Client: A helical glutamine, surrounded by the binder's aromatic rings, marks this site on a DUF3226 domain-containing protein from Vibrio. The binder is a nanobody.

The target, possibly a single domain, is: MNKLMLVEGKDEVGFFKEFLRKKNIEGIRIREVGGKDKIKSELKVVLQERGIEDLETLIVVQDADNSKASALQSLKATFSNLGLPVPDSDLEFRKNGKHPFKCGFYIMPGVDEQGMLEDLLLSSCTQETVKEEAIKYIERIEELSNERNDVKKPRNMAKAKLHAYLSGLEKHKPNIGLAVKASCFNLDSNKFDGLTTFLNDA

The starting nanobody is: QVQLQESGGGLVEAGGSLRLSCLGSGLISGLFFMGWFRQAPGKEREFVASINDKGDYINYADSVKGRFTISRDNAKNTVYLQMSSLKPEDTAVYYCAGLDDKNKFVWGQGTQVTVSS

Computed backbone of the complex, before any changes:
């Protein structure tokens, strides 16, 4: 195990497996953490695993959610608390004298101050008209929820919009990994340039 | 659950100084990271400074390096932000924040700092 990338959940696993394949980036193993609340404990596990002395690169991927600034500080604080190399920002690597490996972060959707994987993907949909209709549909539900007591908006609007997009495609794609494999998103968009460079430097 | 309360904000002339305080109530010992963020009207909340539980890891935003100093007094359960050489662009609501072991932030309600030219 030379290069390890920690991701939150199954959607991220599916996305990054296909992203790495399409970009011809090899040698990065992906591990699901199972939630943001488990990032610190999983990092402790990684540090105690056999073969840690052979690790070259450790990457943590996290959503910006409501604030990229707070997501970045959370990762920096956690890495500092564990004695790990601490990058100054996302999309860069750092080493320290305590470990043979470098560390880096990616905070989705990248350049935006808020959001998650689904927002990044929505910004790169290849079927623009289908995306527009999917967004209209979900936003109409939100409008109705402000007008009617018998309608409640989706709890996660970005996920709802993305699933509506995927449901509107000619061929059904039941998950993000298969959708990426089928080119439902334009991975050559400049939205992915920083991530591509970062992962090539892993 | 820990609650955070900021104090020390106010109106100050450019070049002046202020000291903000962030008092914790409850179990602040579960917050291994303490810090300050600020938000000016119409802008995104931005990082200002942070300090870990031991006081041996301190970080500053580039815009405040050399002018602001963060410190922590564990006996008083308080984090401070000493602000010097204040500029009009430092005008914002300043928020104290703490981070627990589950990556959950605890936020204070904010204190207004206004720097007049």
């Amino acid at each position: 195990m030379n290069k390890l990338m920690l991701v939150e959940g199954k959607d991220e696993v599916g996305f990054f497996k296909e992203f790495l394949r399409k970009k011809n980036i090899e040698g990065i193993r992906i591990r699901e953490v199972g939630g943001k609340d488990k990032i610190k404990s999983e990092l402790k596990v990684v540090l105690q695993e056999r073969g840690i002395e052979d690790l070259e690169t450790l990457i943590v991927v996290q959503d910006a959610d409501n604030s990229k600034a707070s997501a970045l500080q959370s990762l920096k604080a956690t890495f500092s608390n564990l004695g790990l190399p601490v990058p100054d920002s996302d999309l860069e690597f750092r080493k320290n004298g305590k470990h043979p490996f470098k560390c880096g972060f990616y905070i989705m959707p990248g350049v935006d101050e808020q959001g998650m994987l689904e927002d990044l993907l929505l910004s790169s949909c290849t079927q623009e008209t289908v995306k527009e209709e999917a967004i209209k549909y979900i936003e109409r539900i939100e409008e109705l929820s402000n007008e009617r007591n018998d309608v409640k908006k989706p709890r996660n609007m970005a996920k709802a919009k993305l699933h509506a997009y995927l449901s509107g495609l000619e061929k059904h794609k039941p998950n993000i990994g298969l959708a990426v494999k089928a080119s439902c998103f334009n991975l050559d968009s400049n939205k992915f340039d920083g991530l591509t460079t970062f992962l090539n430097d892993a | 659950q820990v609650q955070l309360q900021e104090s020390g904000g106010g109106l100050v002339e450019a070049g002046g100084s202020l000291r903000l305080s962030c008092l914790g109530s409850g179990l602040i010992s579960g917050l291994f990271f303490m810090g300050w963020f600020r938000q000016a009207p119409g802008k995104e909340r931005e990082f200002v400074a942070s300090i870990n539980d031991k006081g041996d890891y301190i970080n500053y935003a580039d815009s405040v390096k050399g002018r602001f100093t963060i410190s922590r007094d564990n006996a008083k359960n308080t984090v401070y932000l000493q602000m010097s050489s204040l500029k009009p662009e430092d005008t914002a609501v300043y928020y104290c924040a703490g981070l627990d072991d589950k990556n959950k932030f605890v936020w204070g309600q904010g204190t207004q700092v206004t720097v007049s030219s």

Consultant: That is target Q73, numbering each chain sequentially rather than by an antibody scheme. The structures here are computer models, and all effects on binding are predicted from them, not measured.

Client: What does F33I, in the binder's CDR1, do?

Consultant: It is expected to hurt badly. F33 rests against target Q73 and A77, and the mutant has no reliable placement. Shorter, branched isoleucine probably cannot cover the helix as a flat ring does.

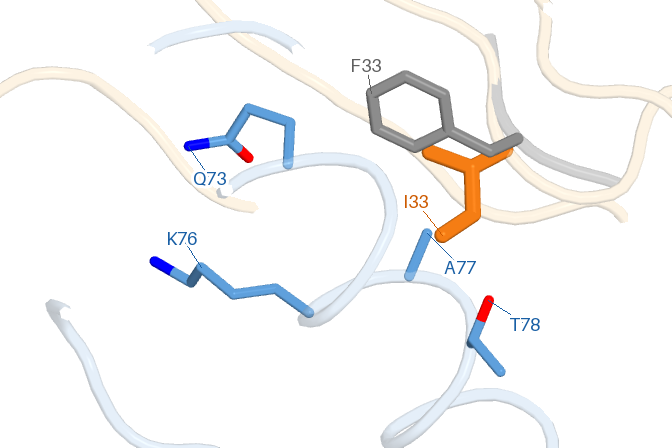
F33I is overlaid on the parent pose near target Q73, K76, A77 and T78, with the old side chain gray, the new orange and the target blue. Dashes in these pictures mark polar contacts in a single prediction; the text goes by what most predictions agree on, which may be fewer bonds.

Client: And F32W/N59S, in CDR1 and CDR2?

Consultant: That mutant is far inferior by the score, and its pose is uncertain. Binder F32 nestles against target A77, T78 and N81, while N59 only grazes Q73 and K76. Tryptophan may be too bulky, but the mutations cannot be judged separately.

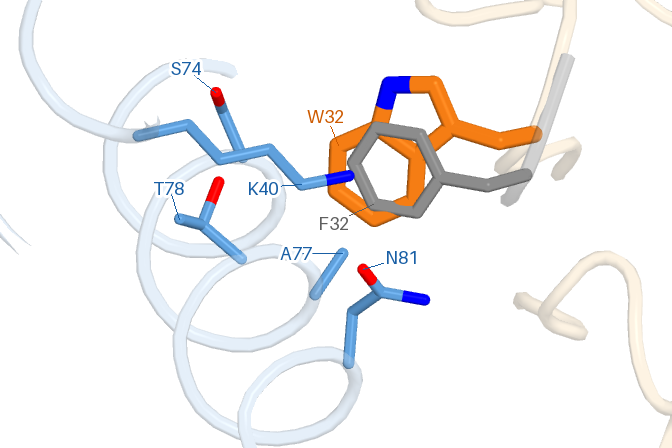
F32W is shown with target A77, T78 and N81.

Client: What about L99F/D101S, both in CDR3?

Consultant: The modelled interface deteriorates sharply, leaving no trustworthy pose. Binder L99 lies against target S74, and D101 forms a salt bridge with target K40. Crowding by the ring, loss of the charge, or both could be responsible.

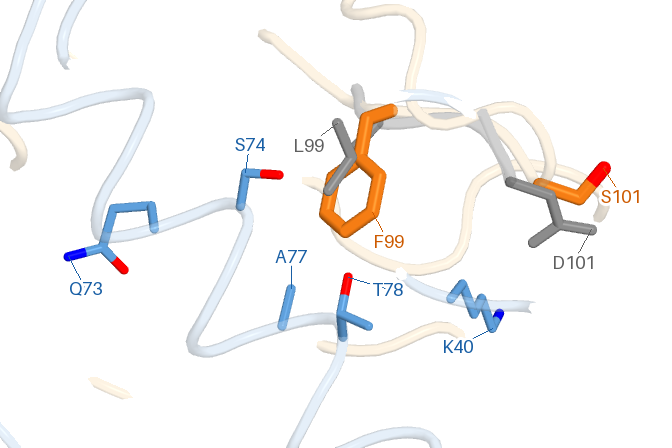
L99F/D101S is overlaid on the parent pose near target K40 and S74.

Client: And L99I alone?

Consultant: It is expected to be a much weaker binder, with no dependable placement. Isoleucine matches leucine in size but branches closer to the backbone, so the fit against target S74 may depend on shape.

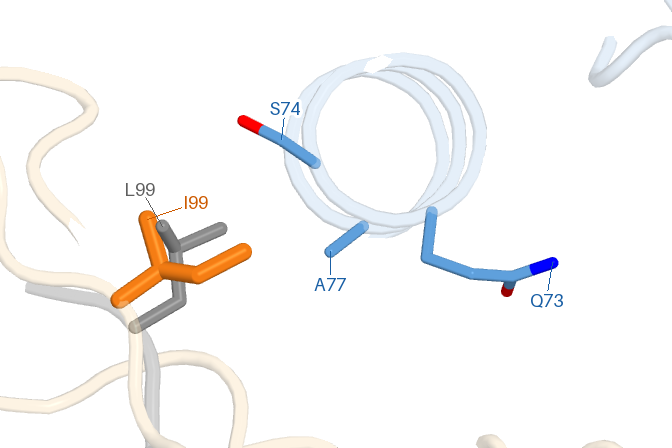
L99I appears beside target Q73, S74 and A77.

Client: How does D53Q/D101K fare?

Consultant: By the score it is far inferior, and its position is unresolved. Binder D53, in CDR2, merely brushes target N81. Lysine at 101 would replace the salt bridge to target K40 with like charges, a plausible penalty, though D53Q may also contribute.

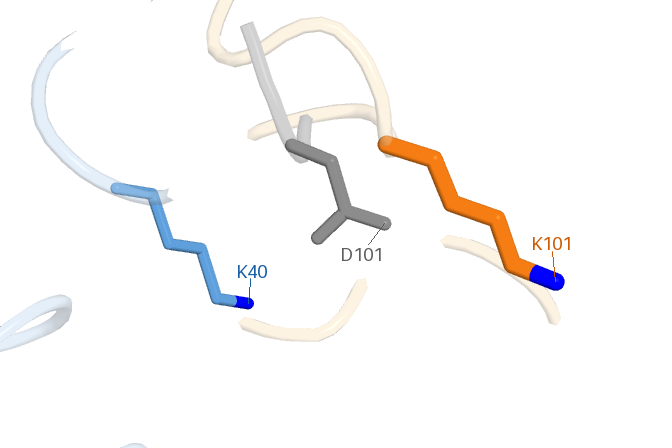
D101K is overlaid on the parent pose beside target K40.

Client: What happens with F32Y/D101Y?

Consultant: The pair is expected to hurt greatly, and no convincing complex emerges. One tyrosine brings a hydroxyl, costly if buried, toward target A77, T78 and N81. The other removes the charge that pairs with target K40. Either could matter.

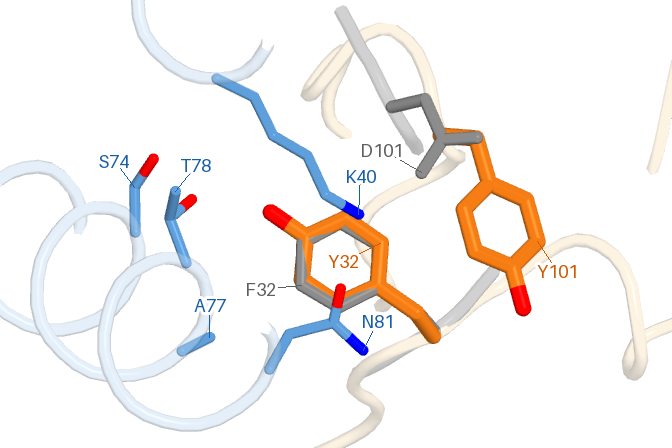
F32Y/D101Y is overlaid on the parent pose near target K40, A77, T78 and N81.

Client: And D53S by itself?

Consultant: The modelled interface deteriorates severely, with no settled pose. The aspartate's faint contact with target N81 does not explain so large an effect.

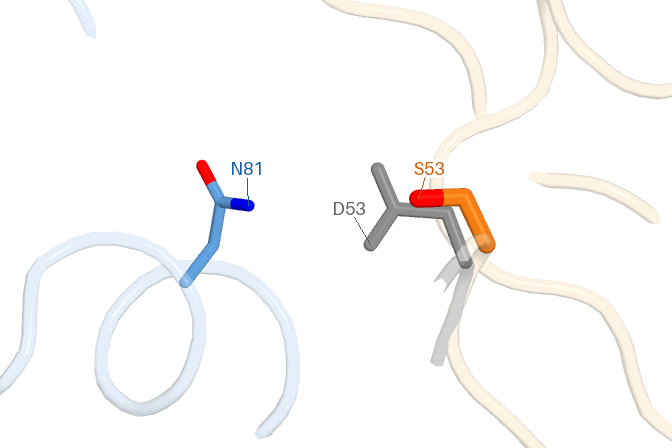
D53S is shown next to target N81.

Client: What of D101K/F105L, in CDR3?

Consultant: A much weaker binder is expected, and it cannot be placed reliably. Besides reversing the charge facing target K40, it removes the ring lying on target S70 and S74. Each mutation's share is unknown.

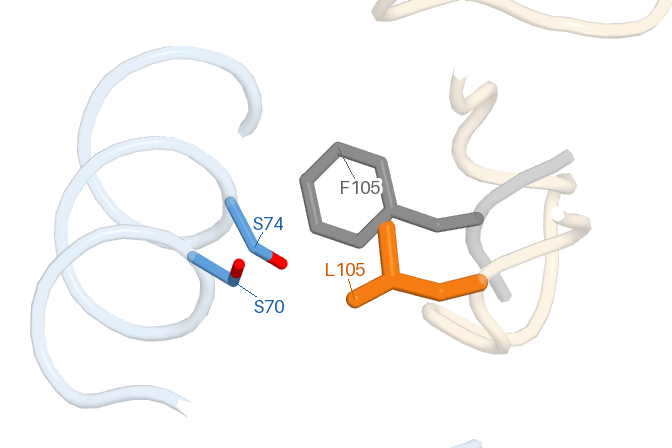
F105L appears with target S70 and S74.

Client: How about N103P, in the same loop?

Consultant: It is superior by the score and becomes the parent sequence. Binder N103 hydrogen-bonds to target S74 and the backbone of K36, whereas proline only skims K40, S74 and T78. The contacts do not explain the gain; proline may stiffen the loop in a useful shape.

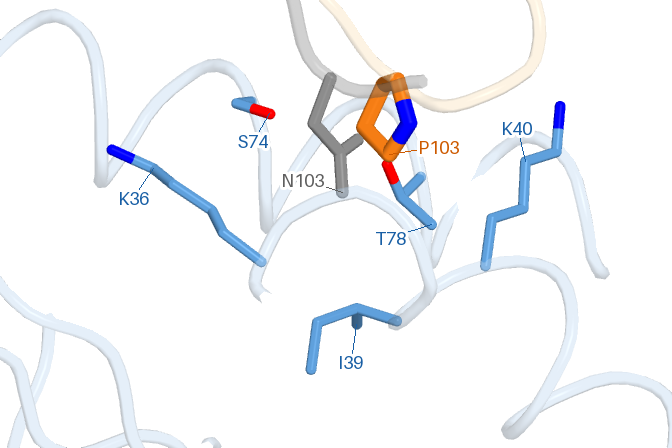
N103P is shown among target K36, K40, S74 and T78.

Client: From that parent, what does D53N/P103N do?

Consultant: It is expected to hurt considerably, so P103 stays. The restored N103 trades proline's light touch for hydrogen bonds to target Q62 and S74, while binder N53 loses the faint contact with N81. Given D53S, losing the aspartate is a reasonable suspect, but this mutant also undoes the previous gain.

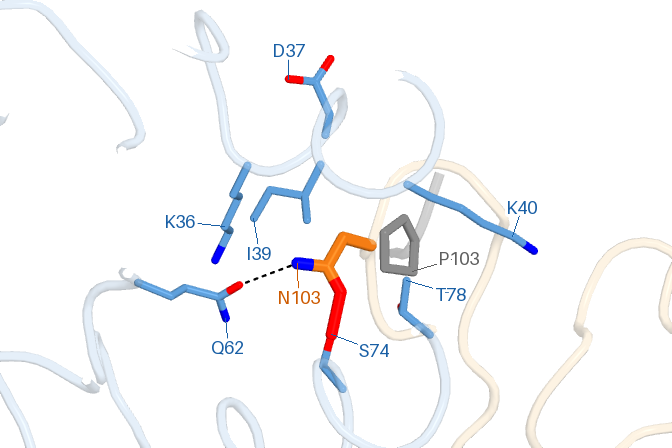
P103N is shown with target K36, Q62 and S74.

Client: And K102S, in CDR3?

Consultant: The score is essentially unchanged, and the parent sequence keeps K102. Lysine leans on target D37, while serine just brushes D37, K38 and K40. That packing apparently adds little.

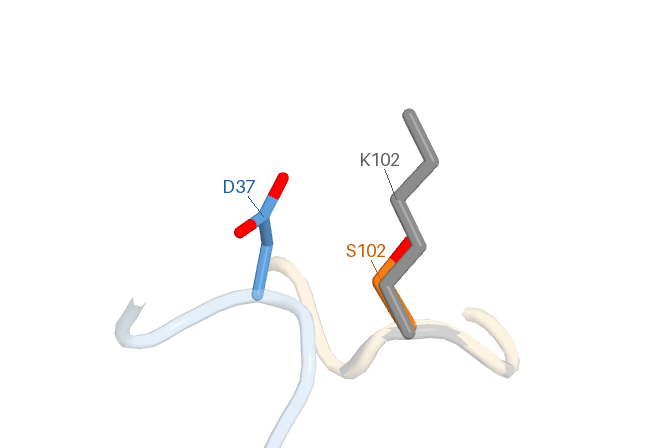
K102S appears beside target D37.

Client: What about G30E/F33Y, in CDR1?

Consultant: The modelled interface improves, and both mutations join the parent sequence. Binder Y33 keeps the ring against target Q73 and A77 and adds a hydrogen bond to Q73. Position 30 makes no lasting target contact before or after. Tyrosine is thus the likelier cause, though no mutant isolates it.

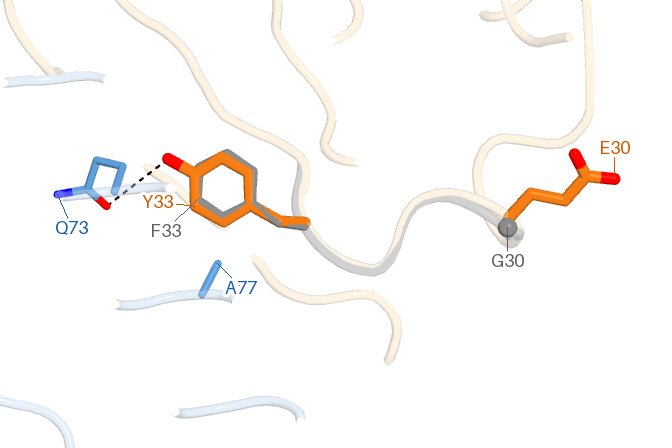
G30E/F33Y is shown with target Q73 and A77.

Client: How does F32L/P103T compare?

Consultant: It is far inferior by the score and lacks a credible pose. Leucine offers target A77, T78 and N81 less flat surface than phenylalanine. Threonine replaces a proline that, in this parent, rests on target I39. Either loss might unsettle the complex.

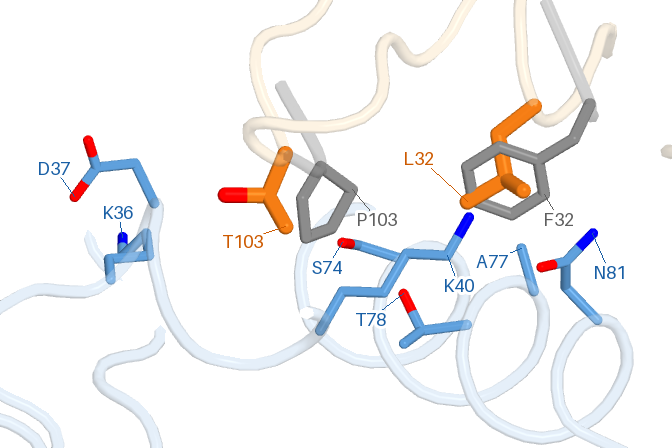
F32L/P103T appears near target K36, S74, A77, T78 and N81.

Client: And F32R/D101N?

Consultant: This is expected to be a far weaker binder, with its placement in doubt. Arginine puts a charge where the ring covers target A77, T78 and N81. Neutral asparagine cannot keep the salt bridges that binder D101 now makes with target K40 and K44. Both seem unfavorable, but their effects are entangled.

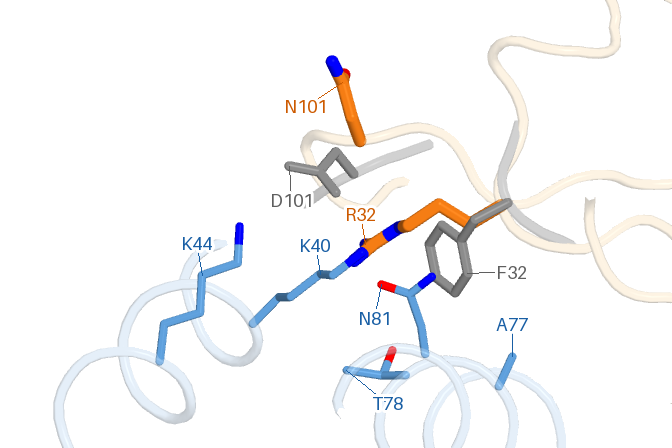
F32R/D101N is overlaid on the parent pose near target K40, K44, A77, T78 and N81.

Client: What does Y33H/P103T give?

Consultant: The modelled interface deteriorates greatly, and no clear pose remains. Histidine's smaller, more polar ring may not reproduce tyrosine's packing and hydrogen bond at target Q73. Proline's contact with target I39 is also at stake, so histidine alone cannot be blamed.

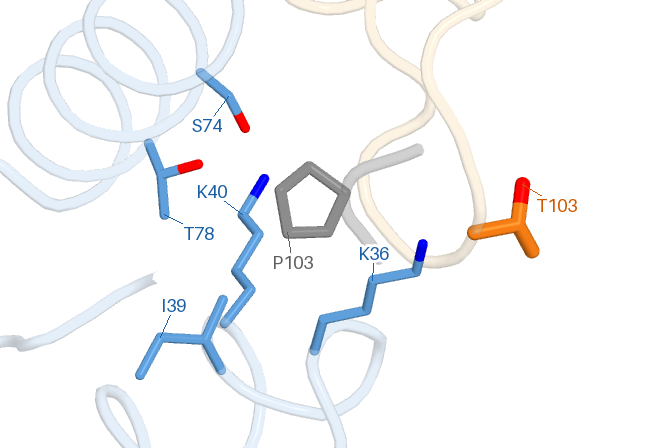
P103T is overlaid on the parent pose near target I39, K40 and S74.

Client: And P103N/F105W?

Consultant: Together they are expected to help, and both are kept. Binder W105 retains the packing on target S70 and S74, reaches Q73, and hydrogen-bonds to the S70 backbone, which phenylalanine's ring cannot do. N103 gives up target I39 for hydrogen bonds to Q62, S74 and the K36 backbone. Meanwhile, binder D101 loses its packing on target K40 and its salt bridge to K44, but keeps the bridge to K40. Since proline outperforms asparagine earlier, tryptophan plausibly drives the gain, although the pair may cooperate.

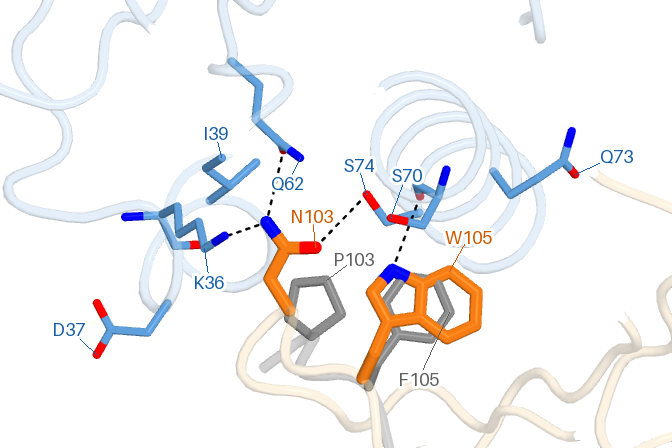
P103N/F105W is shown with target K36, Q62, S70, Q73 and S74.

Client: Which design is best overall?

Consultant: The one carrying G30E/F33Y/F105W, with position 103 back to asparagine. It is far superior to the start by the score, and its interface is predicted with confidence.

Its sequence is: QVQLQESGGGLVEAGGSLRLSCLGSGLISELFYMGWFRQAPGKEREFVASINDKGDYINYADSVKGRFTISRDNAKNTVYLQMSSLKPEDTAVYYCAGLDDKNKWVWGQGTQVTVSS

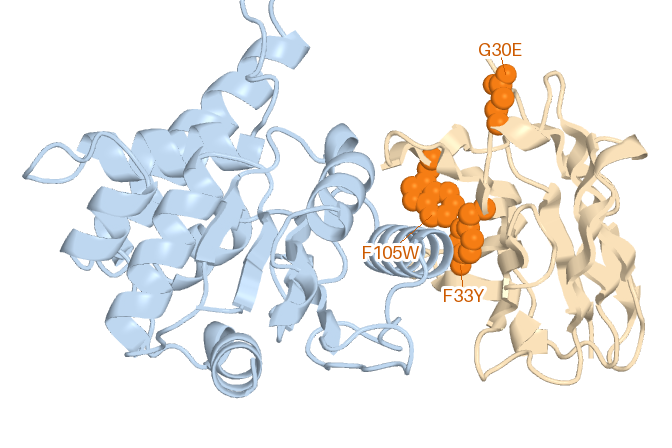
The final complex shows the target in pale blue and the binder in pale orange, with side chains changed by G30E/F33Y/F105W as orange spheres.

Client: So what does this target want from a binder?

Consultant: The predictions favor aromatic rings along the target helix from A69 to N81. Binder F32 covers A77, T78 and N81, while Y33 and W105 combine packing with hydrogen bonds to Q73 and the S70 backbone, respectively. Framework F37, F47 and W107, with CDR2 Y57, also line that helix, though no mutant tests them.

They also favor leucine at binder position 99, an aspartate at 101 facing target K40, and D53 despite its slight contact. Position 103 accepts proline or asparagine depending on context, and 102 tolerates serine.

The clearest things to avoid are isoleucine at 33 or 99 and serine at 53. Replacing F32 or D101, or introducing H33, T103 or L105, also looks unfavorable, but that evidence comes only from paired mutations.